# Shaping a minibinder for WalR

The target is the bacterial transcriptional regulatory protein WalR.

Target sequence: MREIKLLLVDDEQDFVETLAERLRLRDFGSTVALDGETALSIVQEGVPDVMLLDIMMPGINGLEVLERVKENYPNVQVIIVTGHGGEKEKTRAMQLGAFAYMTKPVDFETLIITIMAAFEQINVEP

Starting binder sequence: SYPRMSPATVRRLLAALEEAAAELQEIAAAHPELATPNEAENDQIIINIAQILIRALRRGRGVQERRVRMIIDQARVFLERYRRRLQ

Computed backbone of the complex, before any changes:
């Protein structure tokens, strides 16, 4: 099985860098974007397998990023990881094709399981 | 590529996965006061992923044994959390 290409999108730099290091210790390489525009540029230059995406960011919010990514790159699996837990936003994210919606603070083992499940769904036969 | 599970192994792991997911779902529903909101969310995530794997295994799709065991183990970890809080 090839290595999962993981993109972490969150404007909280300390959080995302800590998360990236924890993931690295579990053998998950990742790229980090601190805003939605940067995330979209990275996706265009190298399509990730799985994106961890915060909703509440300055500029383009995460639901807009999710929508654009799923429209243009439907095989990218998006997991929402956010401090914002509104039911309507969760419903919208799932309608847009998010694989899962996780509210901070996340259980790290559950996050690992979710990333792997999302990746395996890419390889599900028709 | 990874080796395919034998039909016997598939049946055994499917049964264990179904049991673990069902037990977690039942105890979480019976005792919502024993989980924080985040814990309840994580319970539901594991239950949902288990259901995806159950459907895949029933359809005969190739699934890594290690992946199925990880989900069973995590469901059991969450289940034990409830059981300890009931003591």
């Amino acid at each position: 099985m090839r290595e999962i290409k993981l993109l972490l999108v969150d404007d909280e730099q300390d959080f995302v860098e800590t998360l990236a290091e924890r993931l690295r210790l579990r053998d998950f390489g990742s790229t980090v974007a601190l805003d939605g525009e940067t995330a979209l540029s990275i996706v265009q230059e190298g399509v990730p397998d799985v994106m961890l995406l915060d909703i509440m960011m300055p500029g383009i919010n995460g639901l807009e990023v999710l929508e654009r990514v799923k429209e243009n790159y439907p095989n990218v699996q998006v997991i929402i990881v956010t401090g914002h837990g509104g039911e309507k936003e969760k419903t919208r994210a799932m309608q847009l094709g998010a694989f899962a919606y996780m509210t901070k603070p996340v259980d790290f083992e559950t996050l690992i399981i979710t990333i792997m499940a999302a990746f395996e769904q890419i390889n599900v036969e028709p | 590529s990874y080796p395919r599970m034998s039909p016997a192994t598939v049946r055994r792991l499917l049964a264990a996965l179904e049991e673990a997911a069902a037990e977690l779902q039942e105890i979480a529903a019976a005792h919502p006061e024993l989980a924080t909101p985040n814990e309840a969310e994580n319970d539901q995530i594991i239950i949902n992923i288990a259901q995806i794997l159950i459907r895949a295994l029933r359809r005969g799709r190739g699934v890594q044994e290690r992946r199925v065991r990880m989900i069973i183990d995590q469901a059991r970890v969450f289940l034990e959390r409830y059981r300890r809080r009931l003591q």

All structures and binding effects described here are computed, not measured.

## Where helices 2 and 3 meet the target

The binder's Gln74, on helix 3, rests against the target's Ile113. What happens when Q74N shortens it by one carbon? The variant is predicted to bind much more weakly than the start, and no reliable bound arrangement emerges. Since the amide is kept, reach probably matters here.

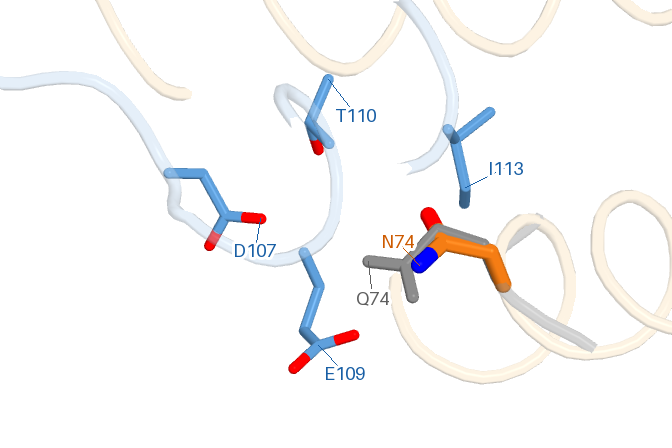
Q74N overlaid on the earlier pose, with the old side chain gray, the new one orange, and target Asp107, Glu109, Thr110 and Ile113 blue. These views use one predicted model apiece and draw its polar contacts as dashes; the text goes by what most predictions agree on, which may be fewer bonds.

On helix 2, the binder's Asn42 lies against the target's Thr110. How does an aromatic ring, N42F, fare there? Computed binding goes down sharply, and the binder's placement becomes uncertain. The ring may be too bulky, or the site may prefer a polar group.

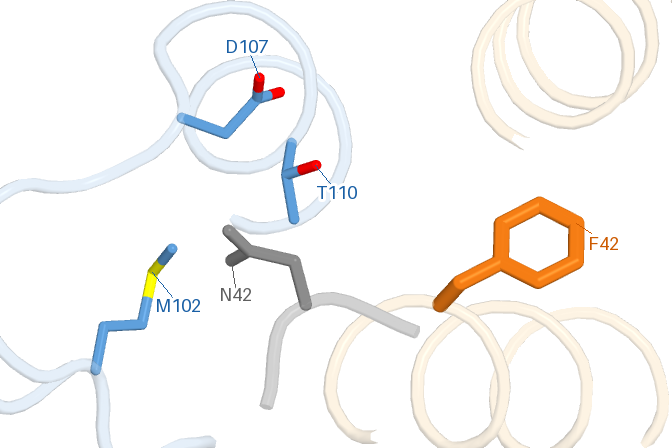
N42F overlaid on the earlier pose, near target Met102, Asp107 and Thr110.

What if N42L offers the target's Thr110 a hydrophobic side chain closer to asparagine in size? Predicted binding is again far weaker than for the start, with no dependable model of the complex. This suggests that bulk is not the whole story and that the amide itself is useful.

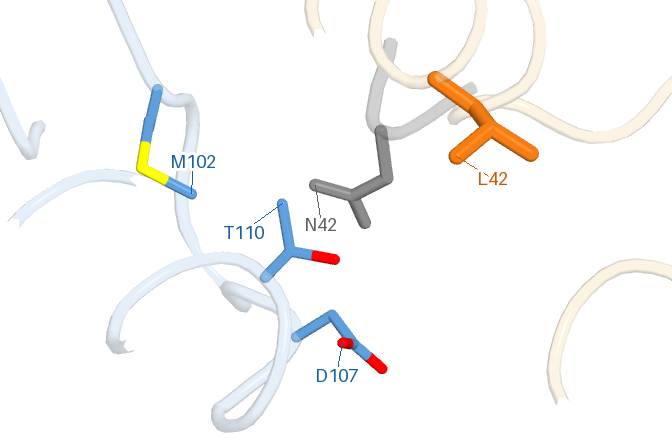
N42L overlaid on the earlier pose, near target Met102, Asp107 and Thr110.

The binder's Glu41 touches Met102 and Thr103 on a target strand, hydrogen bonding to both the backbone and side chain of Thr103. Does removing its charge with E41Q matter? The substitution is predicted to impair binding greatly, leaving no well-defined complex. A likely reason is that glutamate accepts hydrogen bonds through both oxygens, whereas glutamine replaces one with a donor.

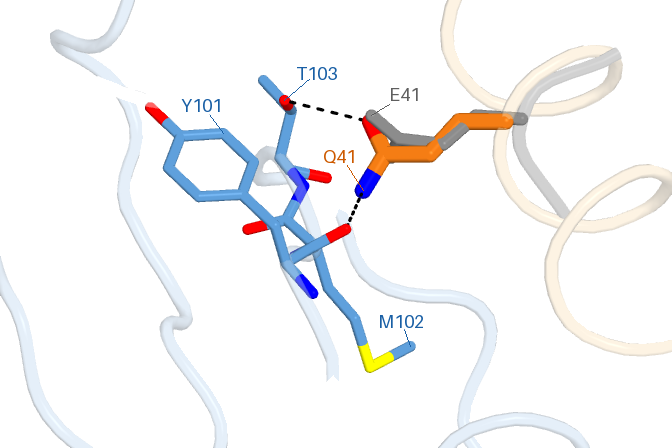
E41Q beside target Tyr101, Met102 and Thr103.

## The hydrophobic face of helix 2

The binder's Ile46 sits against Thr110 and Ile113 on a target helix. What does the longer, unbranched side chain of I46M do? Computed binding drops steeply, and the binder cannot be placed with confidence. Hydrophobicity alone seems insufficient without isoleucine's compact, branched shape.

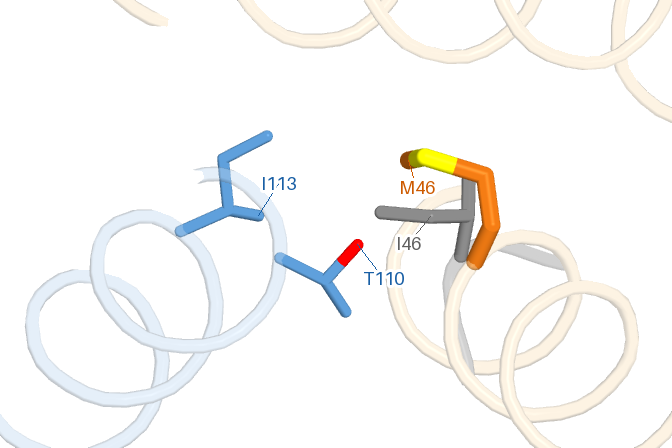
I46M overlaid on the earlier pose, with target Thr110 and Ile113.

And if I46E brings a charge to those same target residues? This variant is also predicted to bind far more weakly than the start, without a trustworthy bound structure. Burying a carboxylate against a largely nonpolar patch probably costs it favorable contact with water.

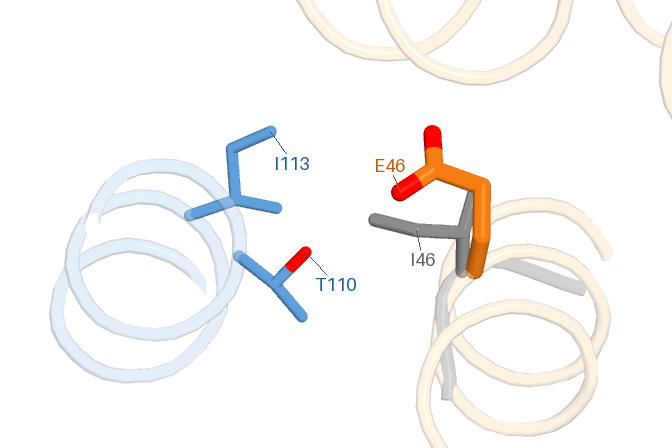
I46E overlaid on the earlier pose, with target Thr110 and Ile113.

One turn along, the binder's Ile49 contacts the target's Ile113, Thr114 and Ala117. How does this position respond to I49M? Predicted binding is much weaker, and no convincing arrangement is found. Isoleucine may fit this surface in a way the more flexible methionine cannot.

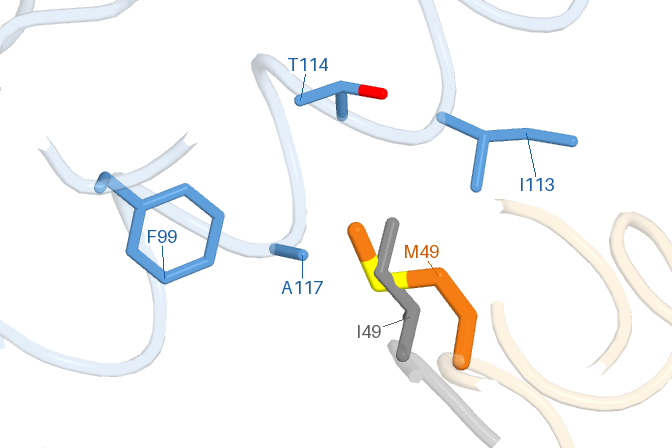
I49M among target Phe99, Ile113, Thr114 and Ala117.

The binder's Ile52 leans on Phe99 in a target loop. What does the same exchange, I52M, do here? The variant is predicted to bind much more tightly and becomes the best design so far, so Met52 is carried forward. Methionine keeps the contact with Phe99 and also reaches the target's Gln121, while the binder's Asn38 gains a hydrogen bond to the backbone of target Thr103. The extra length plausibly lets one side chain bridge the target's loop and helix.

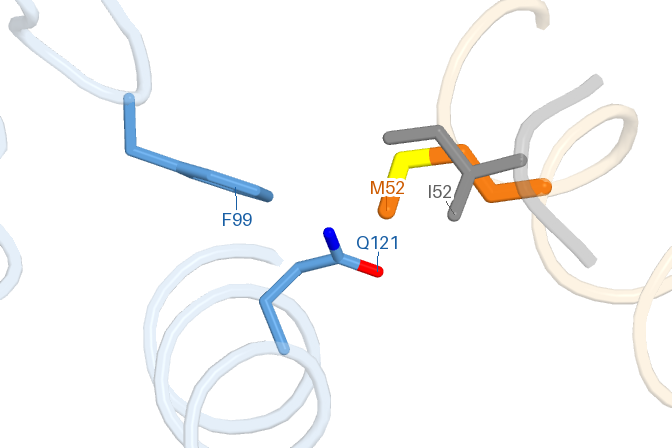
I52M with target Phe99 and Gln121.

## Around the target's Asp107 and Thr110

With Met52 in place, the binder's Asn42 still meets the target's Thr110. What comes of trimming it with N42A? Computed binding falls far below that of the best design so far. Alanine only grazes Thr110. Taken with phenylalanine and leucine, this suggests the position needs both moderate size and polarity.

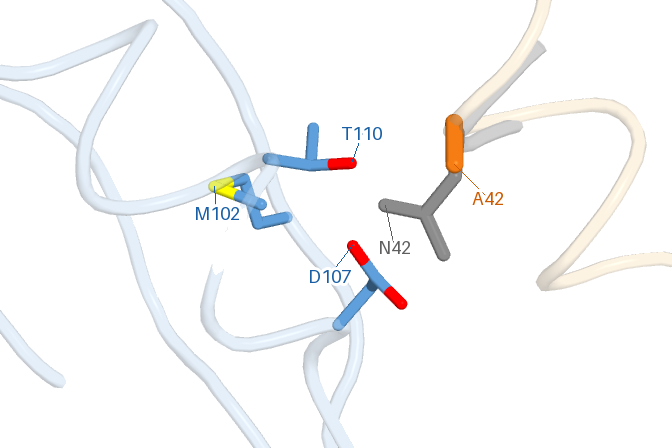
N42A near target Met102, Asp107 and Thr110.

Does Q74N behave differently in the Met52 design, where the binder's Gln74 still contacts the target's Ile113? It is once more predicted to impair binding severely, and the bound arrangement is uncertain. The gain on helix 2 apparently cannot make up for a shorter side chain here.

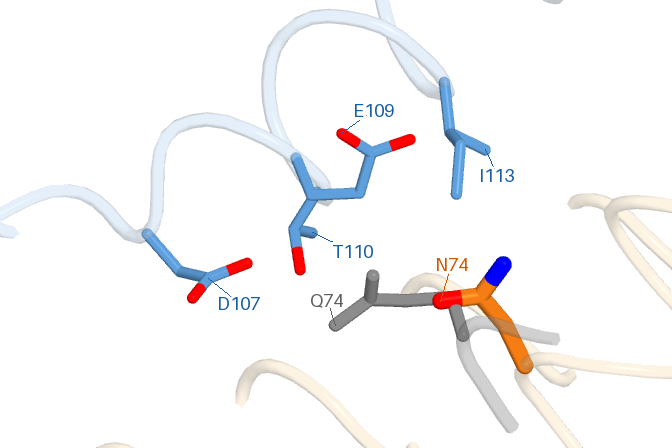
Q74N near target Asp107, Glu109, Thr110 and Ile113.

The binder's Phe78, on helix 3, only brushes the target's Asp107 and Thr110. What is the effect of shrinking it with F78V? Predicted binding is much weaker. Valine makes no lasting contact with the target, and the binder's Glu41 loses its packing against target Thr103. The ring may support the interface more than its light contacts suggest.

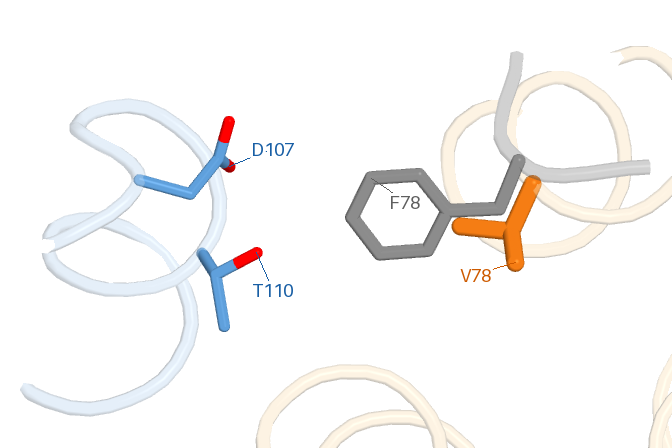
F78V with target Asp107 and Thr110.

I46T keeps a branched side chain where the binder's Ile46 meets the target's Thr110 and Ile113, but makes it smaller and more polar. How does that compare? Computed binding goes down by a large margin. Threonine hardly reaches either residue, which supports the idea that this site needs isoleucine's nonpolar bulk as well as its branching.

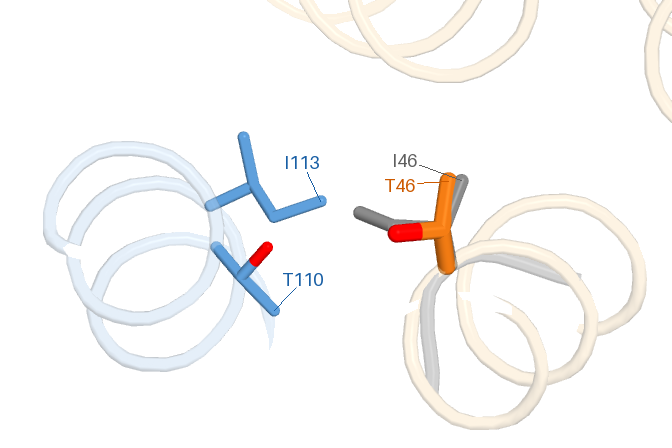
I46T with target Thr110 and Ile113.

What about F78L, which puts leucine where the binder's ring skims the target's Asp107 and Thr110? The variant is predicted to bind more weakly than the best design so far. Leucine has no consistent target contact, although the binder's Asn42 now touches Asp107, and both it and the binder's Gln74 gain hydrogen bonds to Thr110. The loss is milder than with valine, perhaps because leucine preserves more of the ring's volume.

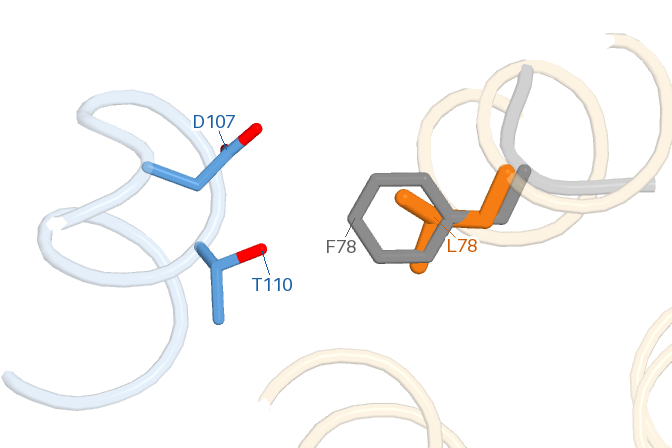
F78L with target Asp107 and Thr110.

The binder's Ile45 lies against the target's Met102 and Thr110. What follows when I45H introduces a polar ring? Predicted binding is far weaker. Histidine keeps the Met102 contact and hydrogen bonds to the backbone of target Tyr101, but loses Thr110. Elsewhere, the binder's Gln74 gains a hydrogen bond to target Asp107. The new bonds seem not to repay the lost nonpolar packing.

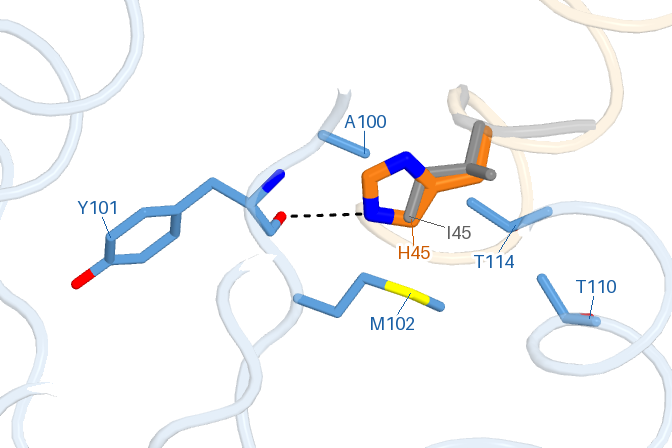
I45H among target Ala100, Tyr101, Met102, Thr110 and Thr114.

## Along the target helix from Glu109 to Gln121

What if Q74R replaces the binder's glutamine beside target Ile113 with a long, positively charged side chain? Computed binding is about the same, and the substitution is not kept. Arginine retains Ile113, touches the target's Glu109 and forms a salt bridge with its Asp107. The cost of ordering and desolvating arginine may offset those gains.

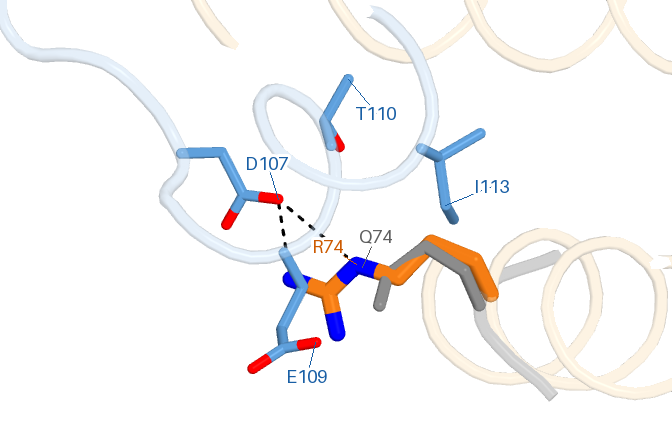
Q74R near target Asp107, Glu109, Thr110 and Ile113.

Given that the binder's Gln74 touches the target's hydrophobic Ile113, how does Q74L fare? It is predicted to bind much more weakly. Leucine contacts both Ile113 and target Glu109, so packing alone does not explain the loss. The acidic surroundings probably favor a long side chain that can donate hydrogen bonds.

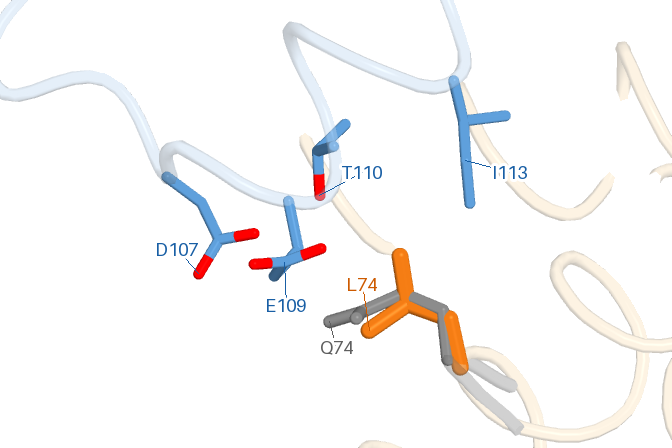
Q74L near target Asp107, Glu109, Thr110 and Ile113.

In the best design so far, the binder's Ile71 makes only glancing contact with the target's Ile113. What does the smaller, more polar side chain of I71T change? It is predicted to improve binding, and Thr71 joins Met52 in the new best design so far. Threonine's own contact stays marginal. However, the binder's Met70 now meets Ile113, and its Gln74 hydrogen bonds to target Asp107 and touches target Glu109, while its Arg67 loses a salt bridge to target Glu120. The benefit looks indirect, perhaps from helix 3 settling differently.

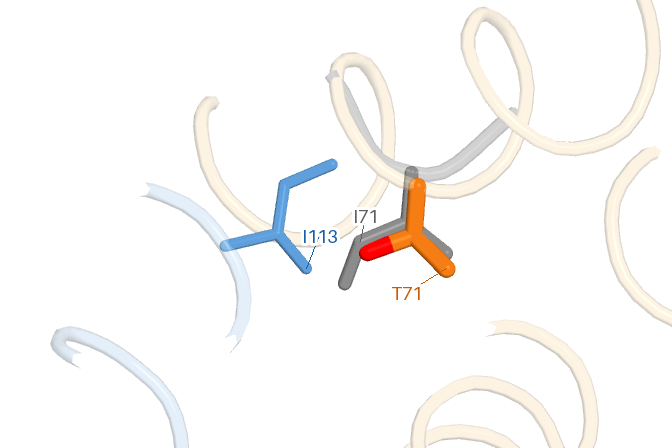
I71T beside target Ile113.

The binder's Met52 spans the target's Phe99 and Gln121. What happens when M52F puts an aromatic ring there? Computed binding goes down, so methionine stays. Phenylalanine touches Gln121 but loses Phe99, suggesting that a flexible chain can engage both where isoleucine or a rigid ring engages only one.

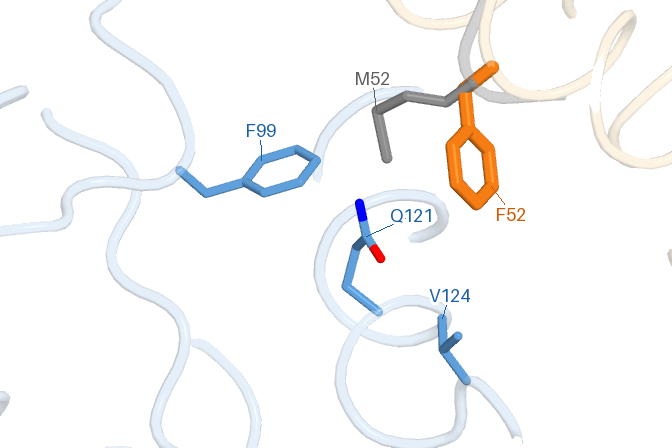
M52F with target Phe99, Gln121 and Val124.

The binder's Gln74 now hydrogen bonds to the target's Asp107 and Thr110 and rests against its Glu109 and Ile113. How does the short, acidic side chain of Q74D do? Predicted binding is much weaker, with no reliable placement of the binder. Aspartate lacks glutamine's reach and donor group, and the nearby target carboxylates probably repel it.

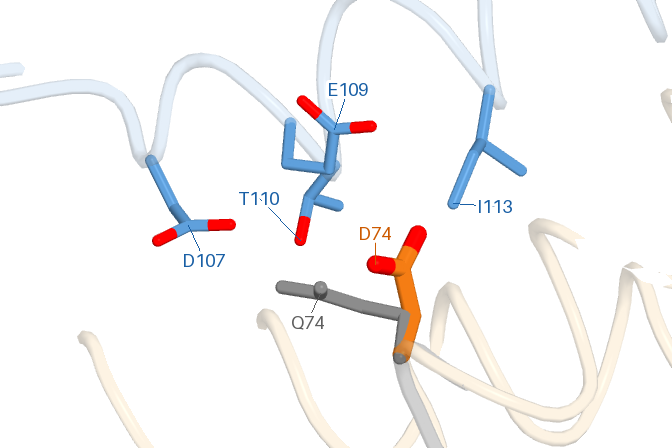
Q74D overlaid on the earlier pose, near target Asp107, Glu109, Thr110 and Ile113.

## The interface as a whole

The best design overall carries I52M and I71T. It is predicted to bind much more tightly than the start, through a confidently modelled interface.

Final binder sequence: SYPRMSPATVRRLLAALEEAAAELQEIAAAHPELATPNEAENDQIIINIAQMLIRALRRGRGVQERRVRMTIDQARVFLERYRRRLQ

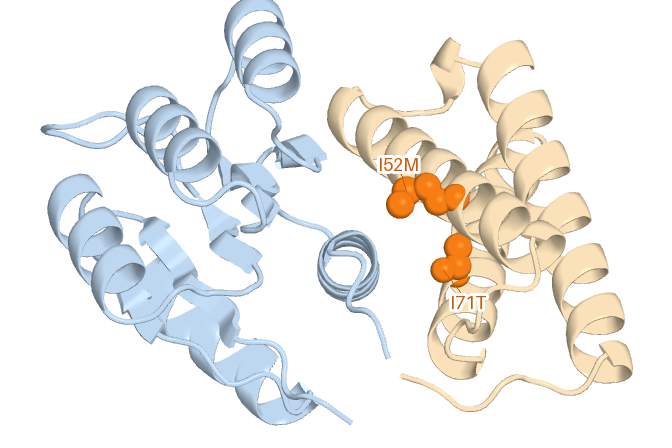
The final complex, with the target pale blue, the binder pale orange and the side chains changed by I52M and I71T as orange spheres.

What, then, does WalR want from a binder? The predictions favor a hydrophobic stripe on helix 2, with isoleucines at 45, 46 and 49 covering the target's Met102, Thr110, Ile113, Thr114 and Ala117, and a flexible methionine at 52 bridging its Phe99 and Gln121. Beside the stripe they favor polar binder residues: Glu41 hydrogen bonding to target Thr103, and Asn42 against target Thr110. The binder's Asn38, never varied, bonds to the target backbone at Thr103 and Pro105.

On helix 3, the predictions favor a long hydrogen bond donor at 74, either glutamine or arginine, along with phenylalanine at 78 and threonine over isoleucine at 71. The binder's Arg67 and Met70 meet the target helix around Met116, and its Tyr2 bonds to target Glu120, though none of these is varied.

The predictions disfavor methionine at binder positions 46 and 49, polar replacements at 45 and 46, glutamine at 41, nonpolar residues at 42, phenylalanine at 52, smaller side chains at 78, and short, acidic or nonpolar ones at 74.